# Reading a minibinder's interface with an SseB family protein

The starting design is a 77-residue minibinder with three helices, and its target is an SseB family protein from Aquisalimonas. All structures and binding effects here come from computation, not experiment.

Target sequence: MTENGDTDDRFDTFEPVNHLERALMAAQSGETATVDFMEQLAGAQVAILVDQEFATTEHPEGVRPLVLEGPDGEGLLALFTAPSRGYPMTEQNPDFAFSVEVSFAWAVNSTWEGMGLVVNPGWRVGLTIPAETVSAMKGAQPKPS

Starting design: SFSSERDQALLLLVLIIVFRLRMARIAAEAAGSEELYERNLRRLEAETEERLREAEARFGKEAVEEIRRLYREVRGR

Here is the predicted structure of the unmutated complex.
Amino acid sequence: MTENGDTDDRFDTFEPVNHLERALMAAQSGETATVDFMEQLAGAQVAILVDQEFATTEHPEGVRPLVLEGPDGEGLLALFTAPSRGYPMTEQNPDFAFSVEVSFAWAVNSTWEGMGLVVNPGWRVGLTIPAETVSAMKGAQPKPS
Amino acid sequence: SFSSERDQALLLLVLIIVFRLRMARIAAEAAGSEELYERNLRRLEAETEERLREAEARFGKEAVEEIRRLYREVRGR
Repeated sequence: MTENGDTDDRFDTFEPVNHLERALMAAQSGETATVDFMEQLAGAQVAILVDQEFATTEHPEGVRPLVLEGPDGEGLLALFTAPSRGYPMTEQNPDFAFSVEVSFAWAVNSTWEGMGLVVNPGWRVGLTIPAETVSAMKGAQPKPS
Repeated sequence: SFSSERDQALLLLVLIIVFRLRMARIAAEAAGSEELYERNLRRLEAETEERLREAEARFGKEAVEEIRRLYREVRGR
């Protein structure tokens, strides 16, 4: 029952709008399709919410993405599997009114030490990637030379 | 959003492996060099194997077998 004044029915339904979302739903059901979702996520474009409009995709200086607080006080960079998934979060965070599509790789490499990622915060179909996993994804970077 | 701590841990291990291999492939393609891809794979090998062995110790070899098959398959691309 969704009686707490929330008119958004995302807790009751989630209709996927792209291949990434279909793969996430399949992985969330506990199927072995987890591999497919992770390959799609690793190569995906995702949306972030930012505090300024910008036109460049490289190293946007001064633009701050929405970072949420996780249960242990850690920062979690908010990612969305489609721009429309970010709209409810804009209402709660009006300074972060601009949606920008970035690669998942960009999002991973944009995190600070100790920061995780959260995909689709507030939606029933989502994923939290803890900071240690993000660190491991970045960890064995090729050394120069 | 995933059903168990075990399933979450295995899922995140897959993400680590796939992401790293994808980054190695992107770097090699940007350089036009399959030799760079092979070098990057060798560099990543020891840590990847350590993570797989750790997962096997925690969850058993059967739980990790599909992930080992994935690793070999994606490496060969």

The binder's first helix lies across a largely nonpolar surface. Its Leu15 meets target Met38, Ile129 and Met137, while its Phe19 sits among target Ala42, Phe104, Ala105, Val108 and Met137. At the binder's ends, Phe2 rests against target Leu127 and its neighbours, and Arg77 forms a salt bridge with target Glu39.

Each step mutates the working design, the best so far, and is compared with it.

## Step 1: Ile16→Leu and Lys61→Ser

What follows from Ile16→Leu in the first helix with Lys61→Ser in the third?

Prediction: The pair is predicted to impair binding. Leu16 keeps target Ala136 and Met137, but both it and binder Leu12 lose target Thr133. Position 61 has no lasting target contact either way. Isoleucine's shape may fit better, though neither mutation is tested alone.

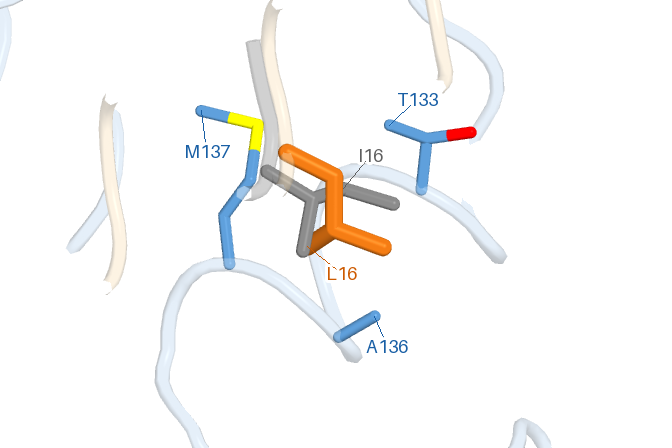
Ile16→Leu beside target Thr133, Ala136 and Met137, with the old side chain gray, the new orange and target residues blue. Throughout, dashed lines are the polar contacts of just the one model drawn; the description keeps to bonds found in a majority of the models.

## Step 2: Leu11→Ala

What does trimming the first helix with Leu11→Ala do?

Prediction: Predicted binding is improved, and this becomes the working design. Leucine lies against target Thr34 and Met38, which alanine only grazes. Binder Val14 gains target Val35, while binder Arg20 trades a hydrogen bond to target Ala136's backbone for contact with Met137. Less bulk may let the helix settle more comfortably.

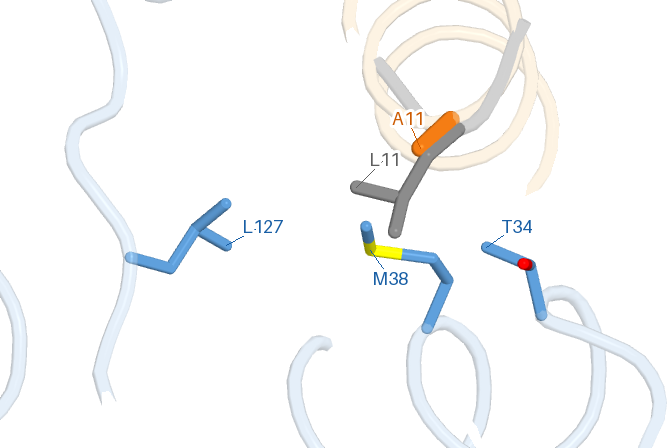
Leu11→Ala with target Thr34, Met38 and Leu127.

## Step 3: Phe19→Lys and Arg51→Trp

How do Phe19→Lys and the second helix's Arg51→Trp fare together?

Prediction: Predicted binding is sharply reduced. The binder cannot be placed reliably, so its new contacts are unknown. Exchanging a ring for a charge in the nonpolar pocket is a plausible cause, but tryptophan, replacing an arginine that brushes target Ala136, could contribute.

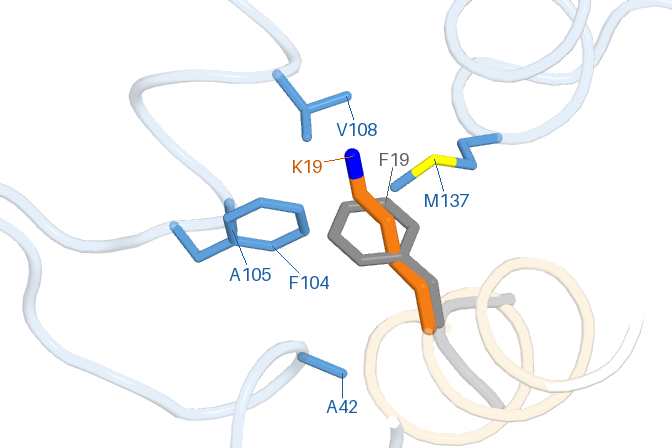
Phe19→Lys laid onto the earlier pose, near target Ala42, Phe104 and Val108.

## Step 4: Phe19→Glu and Glu50→Asp

What about the opposite charge, Phe19→Glu, alongside Glu50→Asp?

Prediction: These mutations are predicted to impair binding severely. Of the ring's target partners, Glu19 keeps only Met137, and neither residue at position 50 holds a steady contact. New hydrogen bonds to the target backbone from binder Ser1 and Arg20 apparently cannot offset a poorly filled pocket.

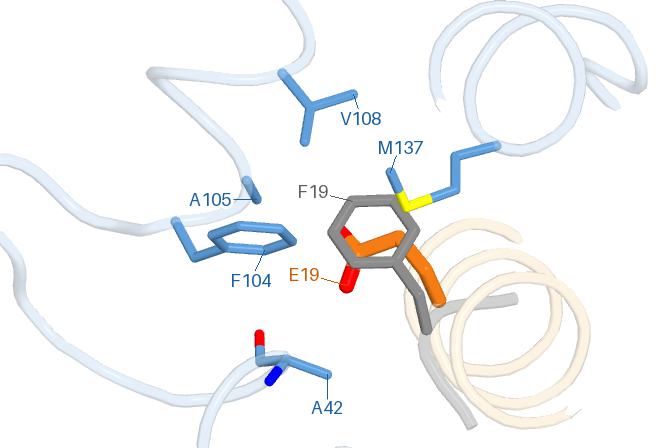
Phe19→Glu with target Phe104, Val108 and Met137.

## Step 5: Phe19→Tyr and Arg39→Glu

How does the binder respond to Phe19→Tyr with Arg39→Glu in its second helix?

Prediction: Predicted binding is improved, and both mutations join Ala11 in the working design. Tyrosine adds a hydroxyl while preserving the ring's contacts with target Ala42, Phe104, Ala105, Val108 and Met137. Binder position 39 stays off the interface, and binder Arg51 settles against target Ala136. Neither mutation can take sole credit.

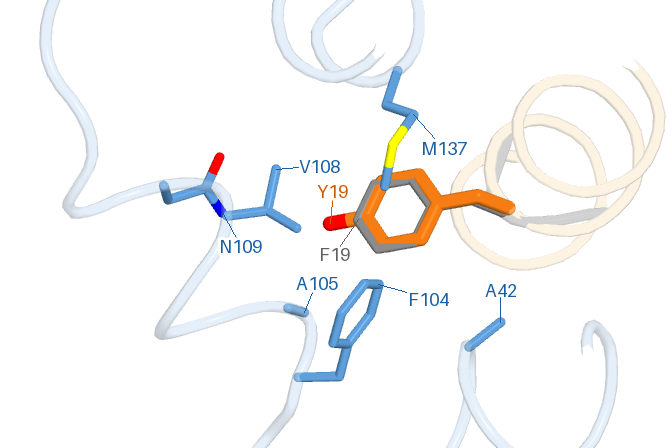
Phe19→Tyr among target Ala42, Phe104, Val108 and Asn109.

## Step 6: Val14→Pro and Leu15→Ile

What happens when the first helix takes both Val14→Pro and Leu15→Ile?

Prediction: Predicted binding is greatly reduced. Pro14 loses target Met38 and scarcely reaches Val35. Ile15 keeps target Met38 but exchanges Ile129 and Met137 for Thr34, and the binder shifts. Proline lacks the backbone hydrogen a helix needs, and isoleucine branches closer to the backbone than leucine, so either could be responsible.

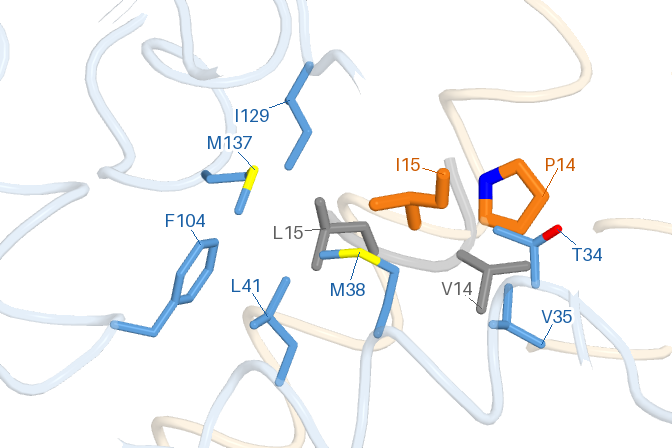
Leu15→Ile and Val14→Pro with target Val35, Met38, Ile129 and Met137.

## Step 7: Leu12→Ser and Arg20→His

What is the effect of Leu12→Ser with Arg20→His, both in the first helix?

Prediction: The combination is predicted to impair binding. Ser12 hydrogen-bonds to target Thr133 but gives up leucine's packing against Ile129 and Pro130. His20 adds hydrogen bonds to the target backbone at Ala136 and Met137. The binder moves, and the new polar contacts seem not to repay the lost packing.

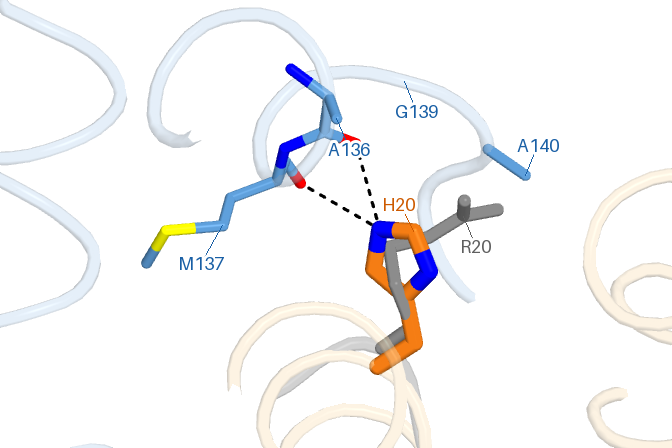
Arg20→His beside target Ala136 and Met137.

## Step 8: Val14→Gln

What does a longer, polar side chain bring in Val14→Gln?

Prediction: Predicted binding is essentially unchanged, so Val14 stays. Valine contacts target Val35 and Met38, whereas glutamine leans on Thr34 and hydrogen-bonds to Val35's backbone. This position appears to have room for a polar group.

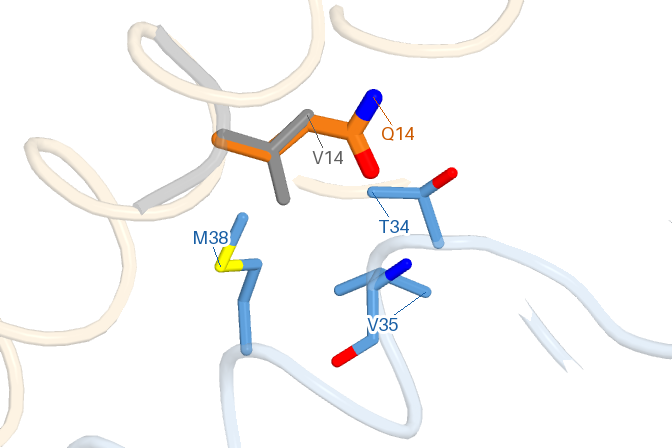
Val14→Gln with target Thr34, Val35 and Met38.

## Step 9: Tyr19→Arg

How does Tyr19→Arg fare on its own?

Prediction: It is predicted to impair binding severely, and no dependable placement emerges. Here the loss belongs to position 19 alone. A flexible, charged arginine probably cannot replace the ring between target Ala42, Phe104 and Val108, consistent with the lysine and glutamate results.

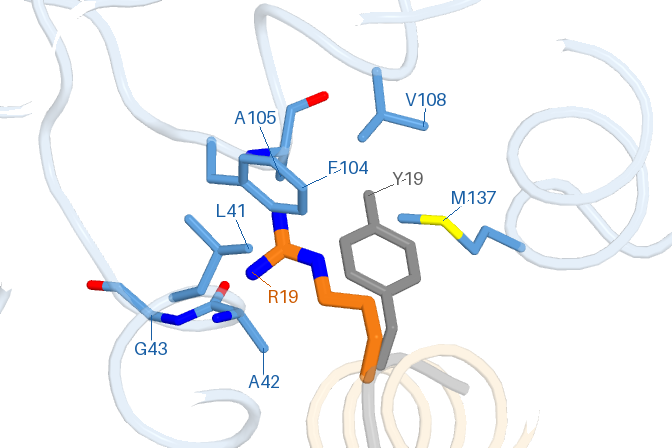
Tyr19→Arg laid onto the earlier pose, near target Ala42, Phe104 and Val108.

## Step 10: Leu15→Pro and Glu50→Asp

What comes of combining Leu15→Pro with Glu50→Asp?

Prediction: Predicted binding is much reduced. Pro15 touches target Met38 and Thr133 but loses Ile129 and Met137, and the binder shifts. The shorter Asp50 also loses glutamate's contact with target Pro142. Proline in mid-helix is the likelier cause, although the effects are not separated.

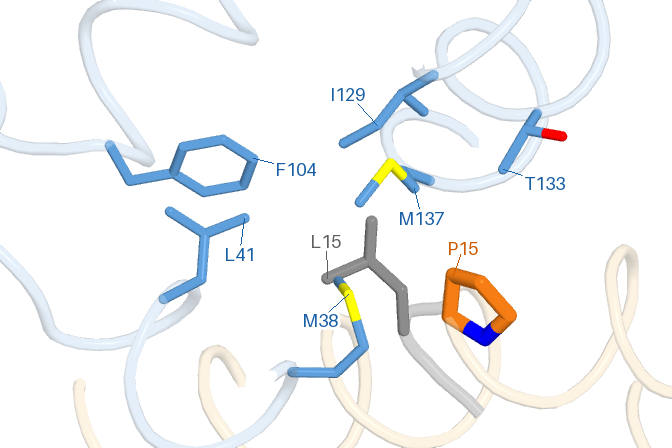
Leu15→Pro with target Met38, Ile129, Thr133 and Met137.

## Step 11: Ala11→Pro and Tyr19→His

Where do Ala11→Pro and Tyr19→His leave the design?

Prediction: Together they are predicted to impair binding heavily. Pro11 presses on target Thr34, where alanine makes only glancing contact, and His19 loses target Ala42 and Phe104. A strained helix, a smaller and more polar ring, or both could explain why the binder moves.

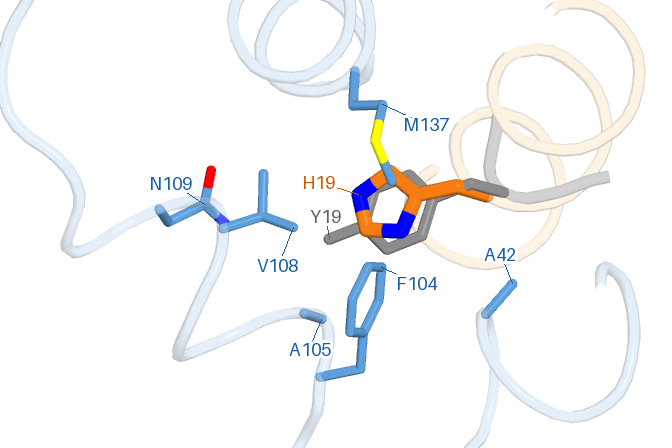
Tyr19→His with target Ala42, Phe104, Ala105 and Val108.

## Step 12: Val74→Ala

Does Val74→Ala in the third helix make a difference?

Prediction: Predicted binding is about the same, and Val74 is retained. Valine only skims target Val35 and Glu39, so losing that touch with alanine presumably costs little.

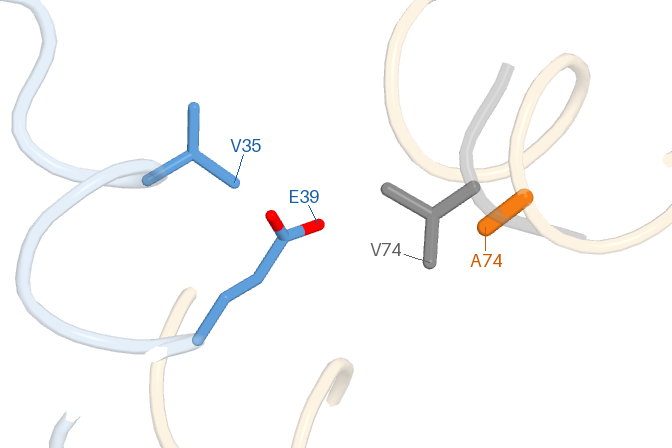
Val74→Ala near target Val35 and Glu39.

## Step 13: Leu12→Ser and Leu70→Ile

What if Leu12→Ser is paired with Leu70→Ile in the third helix?

Prediction: Predicted binding is reduced. Ile70 preserves leucine's contact with target Val35. Ser12 again hydrogen-bonds to target Thr133 while losing Ile129 and Pro130, and the binder shifts. The parallel with step 7 implicates serine without isolating it.

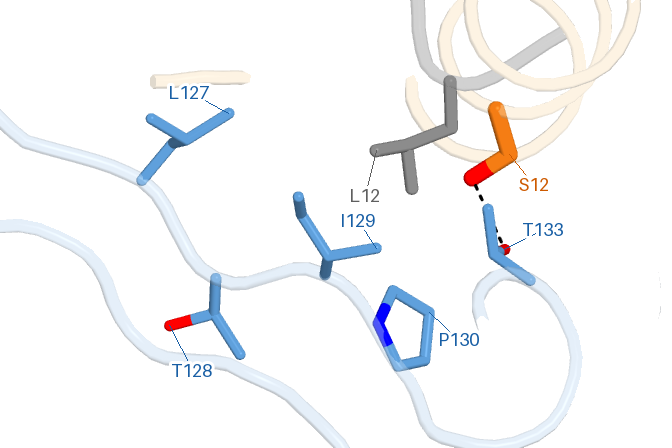
Leu12→Ser with target Ile129, Pro130 and Thr133.

## Step 14: Leu15→Phe and Met23→Leu

How do the nonpolar exchanges Leu15→Phe and Met23→Leu play out?

Prediction: Predicted binding is strongly reduced. Phe15 keeps leucine's partners and adds target Leu41 and Phe104, while Leu23 has only a faint hold on methionine's partner, target Ala105. The binder shifts, with its Phe2 losing target Leu127 and its Leu12 losing target Ile129.

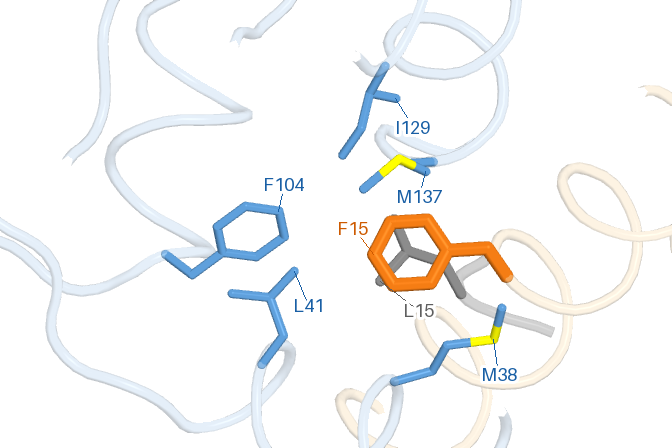
Leu15→Phe among target Met38, Leu41, Phe104 and Ile129.

## Step 15: Ala24→Val

What does added bulk from Ala24→Val do in the first helix?

Prediction: Predicted binding is effectively unchanged, and Ala24 remains. Neither side chain makes lasting contact with the target, which probably explains the indifference.

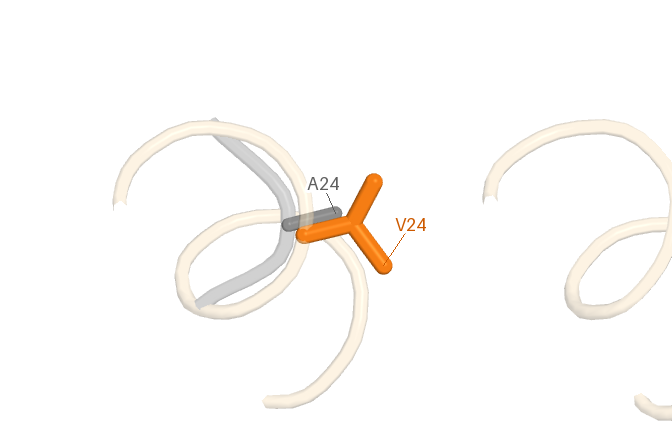
Ala24→Val, with no target residue close enough to draw.

## Step 16: Leu15→Phe

What does Leu15→Phe do by itself?

Prediction: Alone, it is predicted to impair binding severely, so it suffices to explain step 14. The ring again reaches target Leu41 and Phe104, but the binder shifts and its Ser1, Phe2 and Leu12 lose contacts. An oversized side chain seems to gain local packing at the expense of the overall fit.

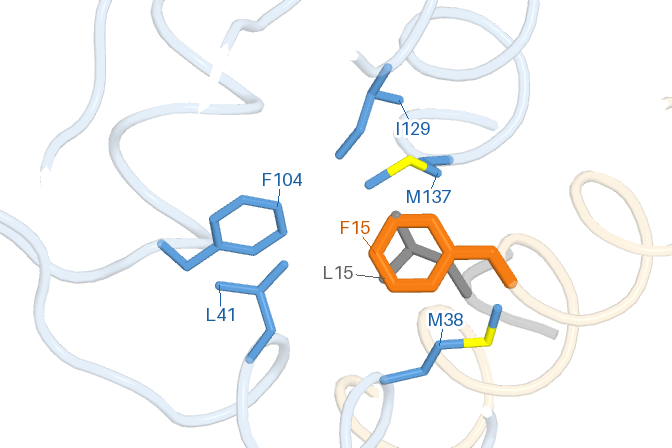
Leu15→Phe with target Met38, Leu41, Phe104 and Met137.

## Step 17: Glu50→Tyr

What changes with Glu50→Tyr in the second helix?

Prediction: Predicted binding is roughly unchanged, so Glu50 is kept. Both side chains rest against target Pro142, suggesting that this contact does not require a charge.

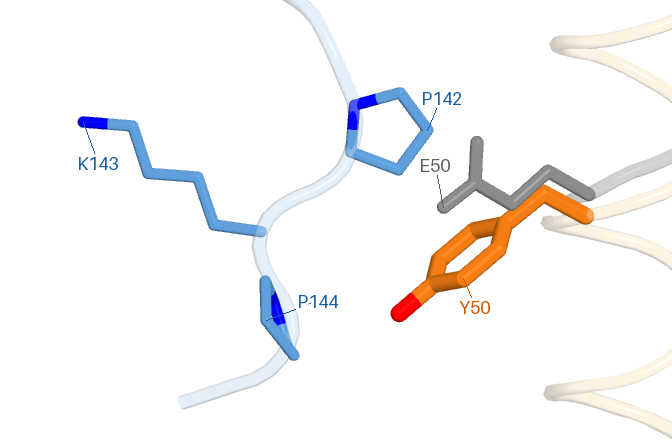
Glu50→Tyr beside target Pro142, Lys143 and Pro144.

## The final design

The best design comes from step 5 and carries Leu11→Ala, Phe19→Tyr and Arg39→Glu. Its predicted binding is greatly improved over the start, and its interface is modelled with confidence.

Final design: SFSSERDQALALLVLIIVYRLRMARIAAEAAGSEELYEENLRRLEAETEERLREAEARFGKEAVEEIRRLYREVRGR

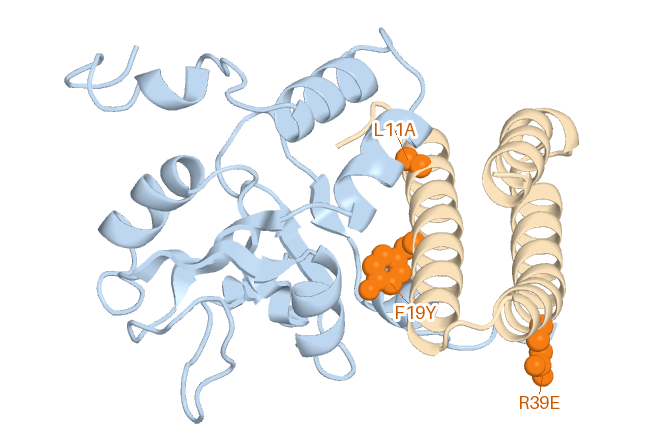
The final complex, with the target pale blue, the binder pale orange and side chains that differ from the start as orange spheres.

## What this target wants

The predictions favor an unbroken first helix with closely fitted nonpolar side chains. Binder position 19 suits tyrosine or phenylalanine in the pocket around target Phe104 and Val108. Position 15 suits leucine against target Met38, Ile129 and Met137, and position 11 does better with alanine than leucine. On evidence from paired mutations, Leu12 and Ile16 are worth keeping near target Thr133.

Around this core, binder Phe2 meets target Leu127, binder Glu47 hydrogen-bonds to target Gln141, and binder Arg77 pairs with target Glu39, though none is tested by mutation. Binder positions 14, 24, 50 and 74 each tolerate a substitution without predicted gain.

The predictions argue against charge at position 19, a bulky ring at position 15 and, less directly, proline within the first helix. Extra contacts do not appear to help when they pull the rest of the binder out of place.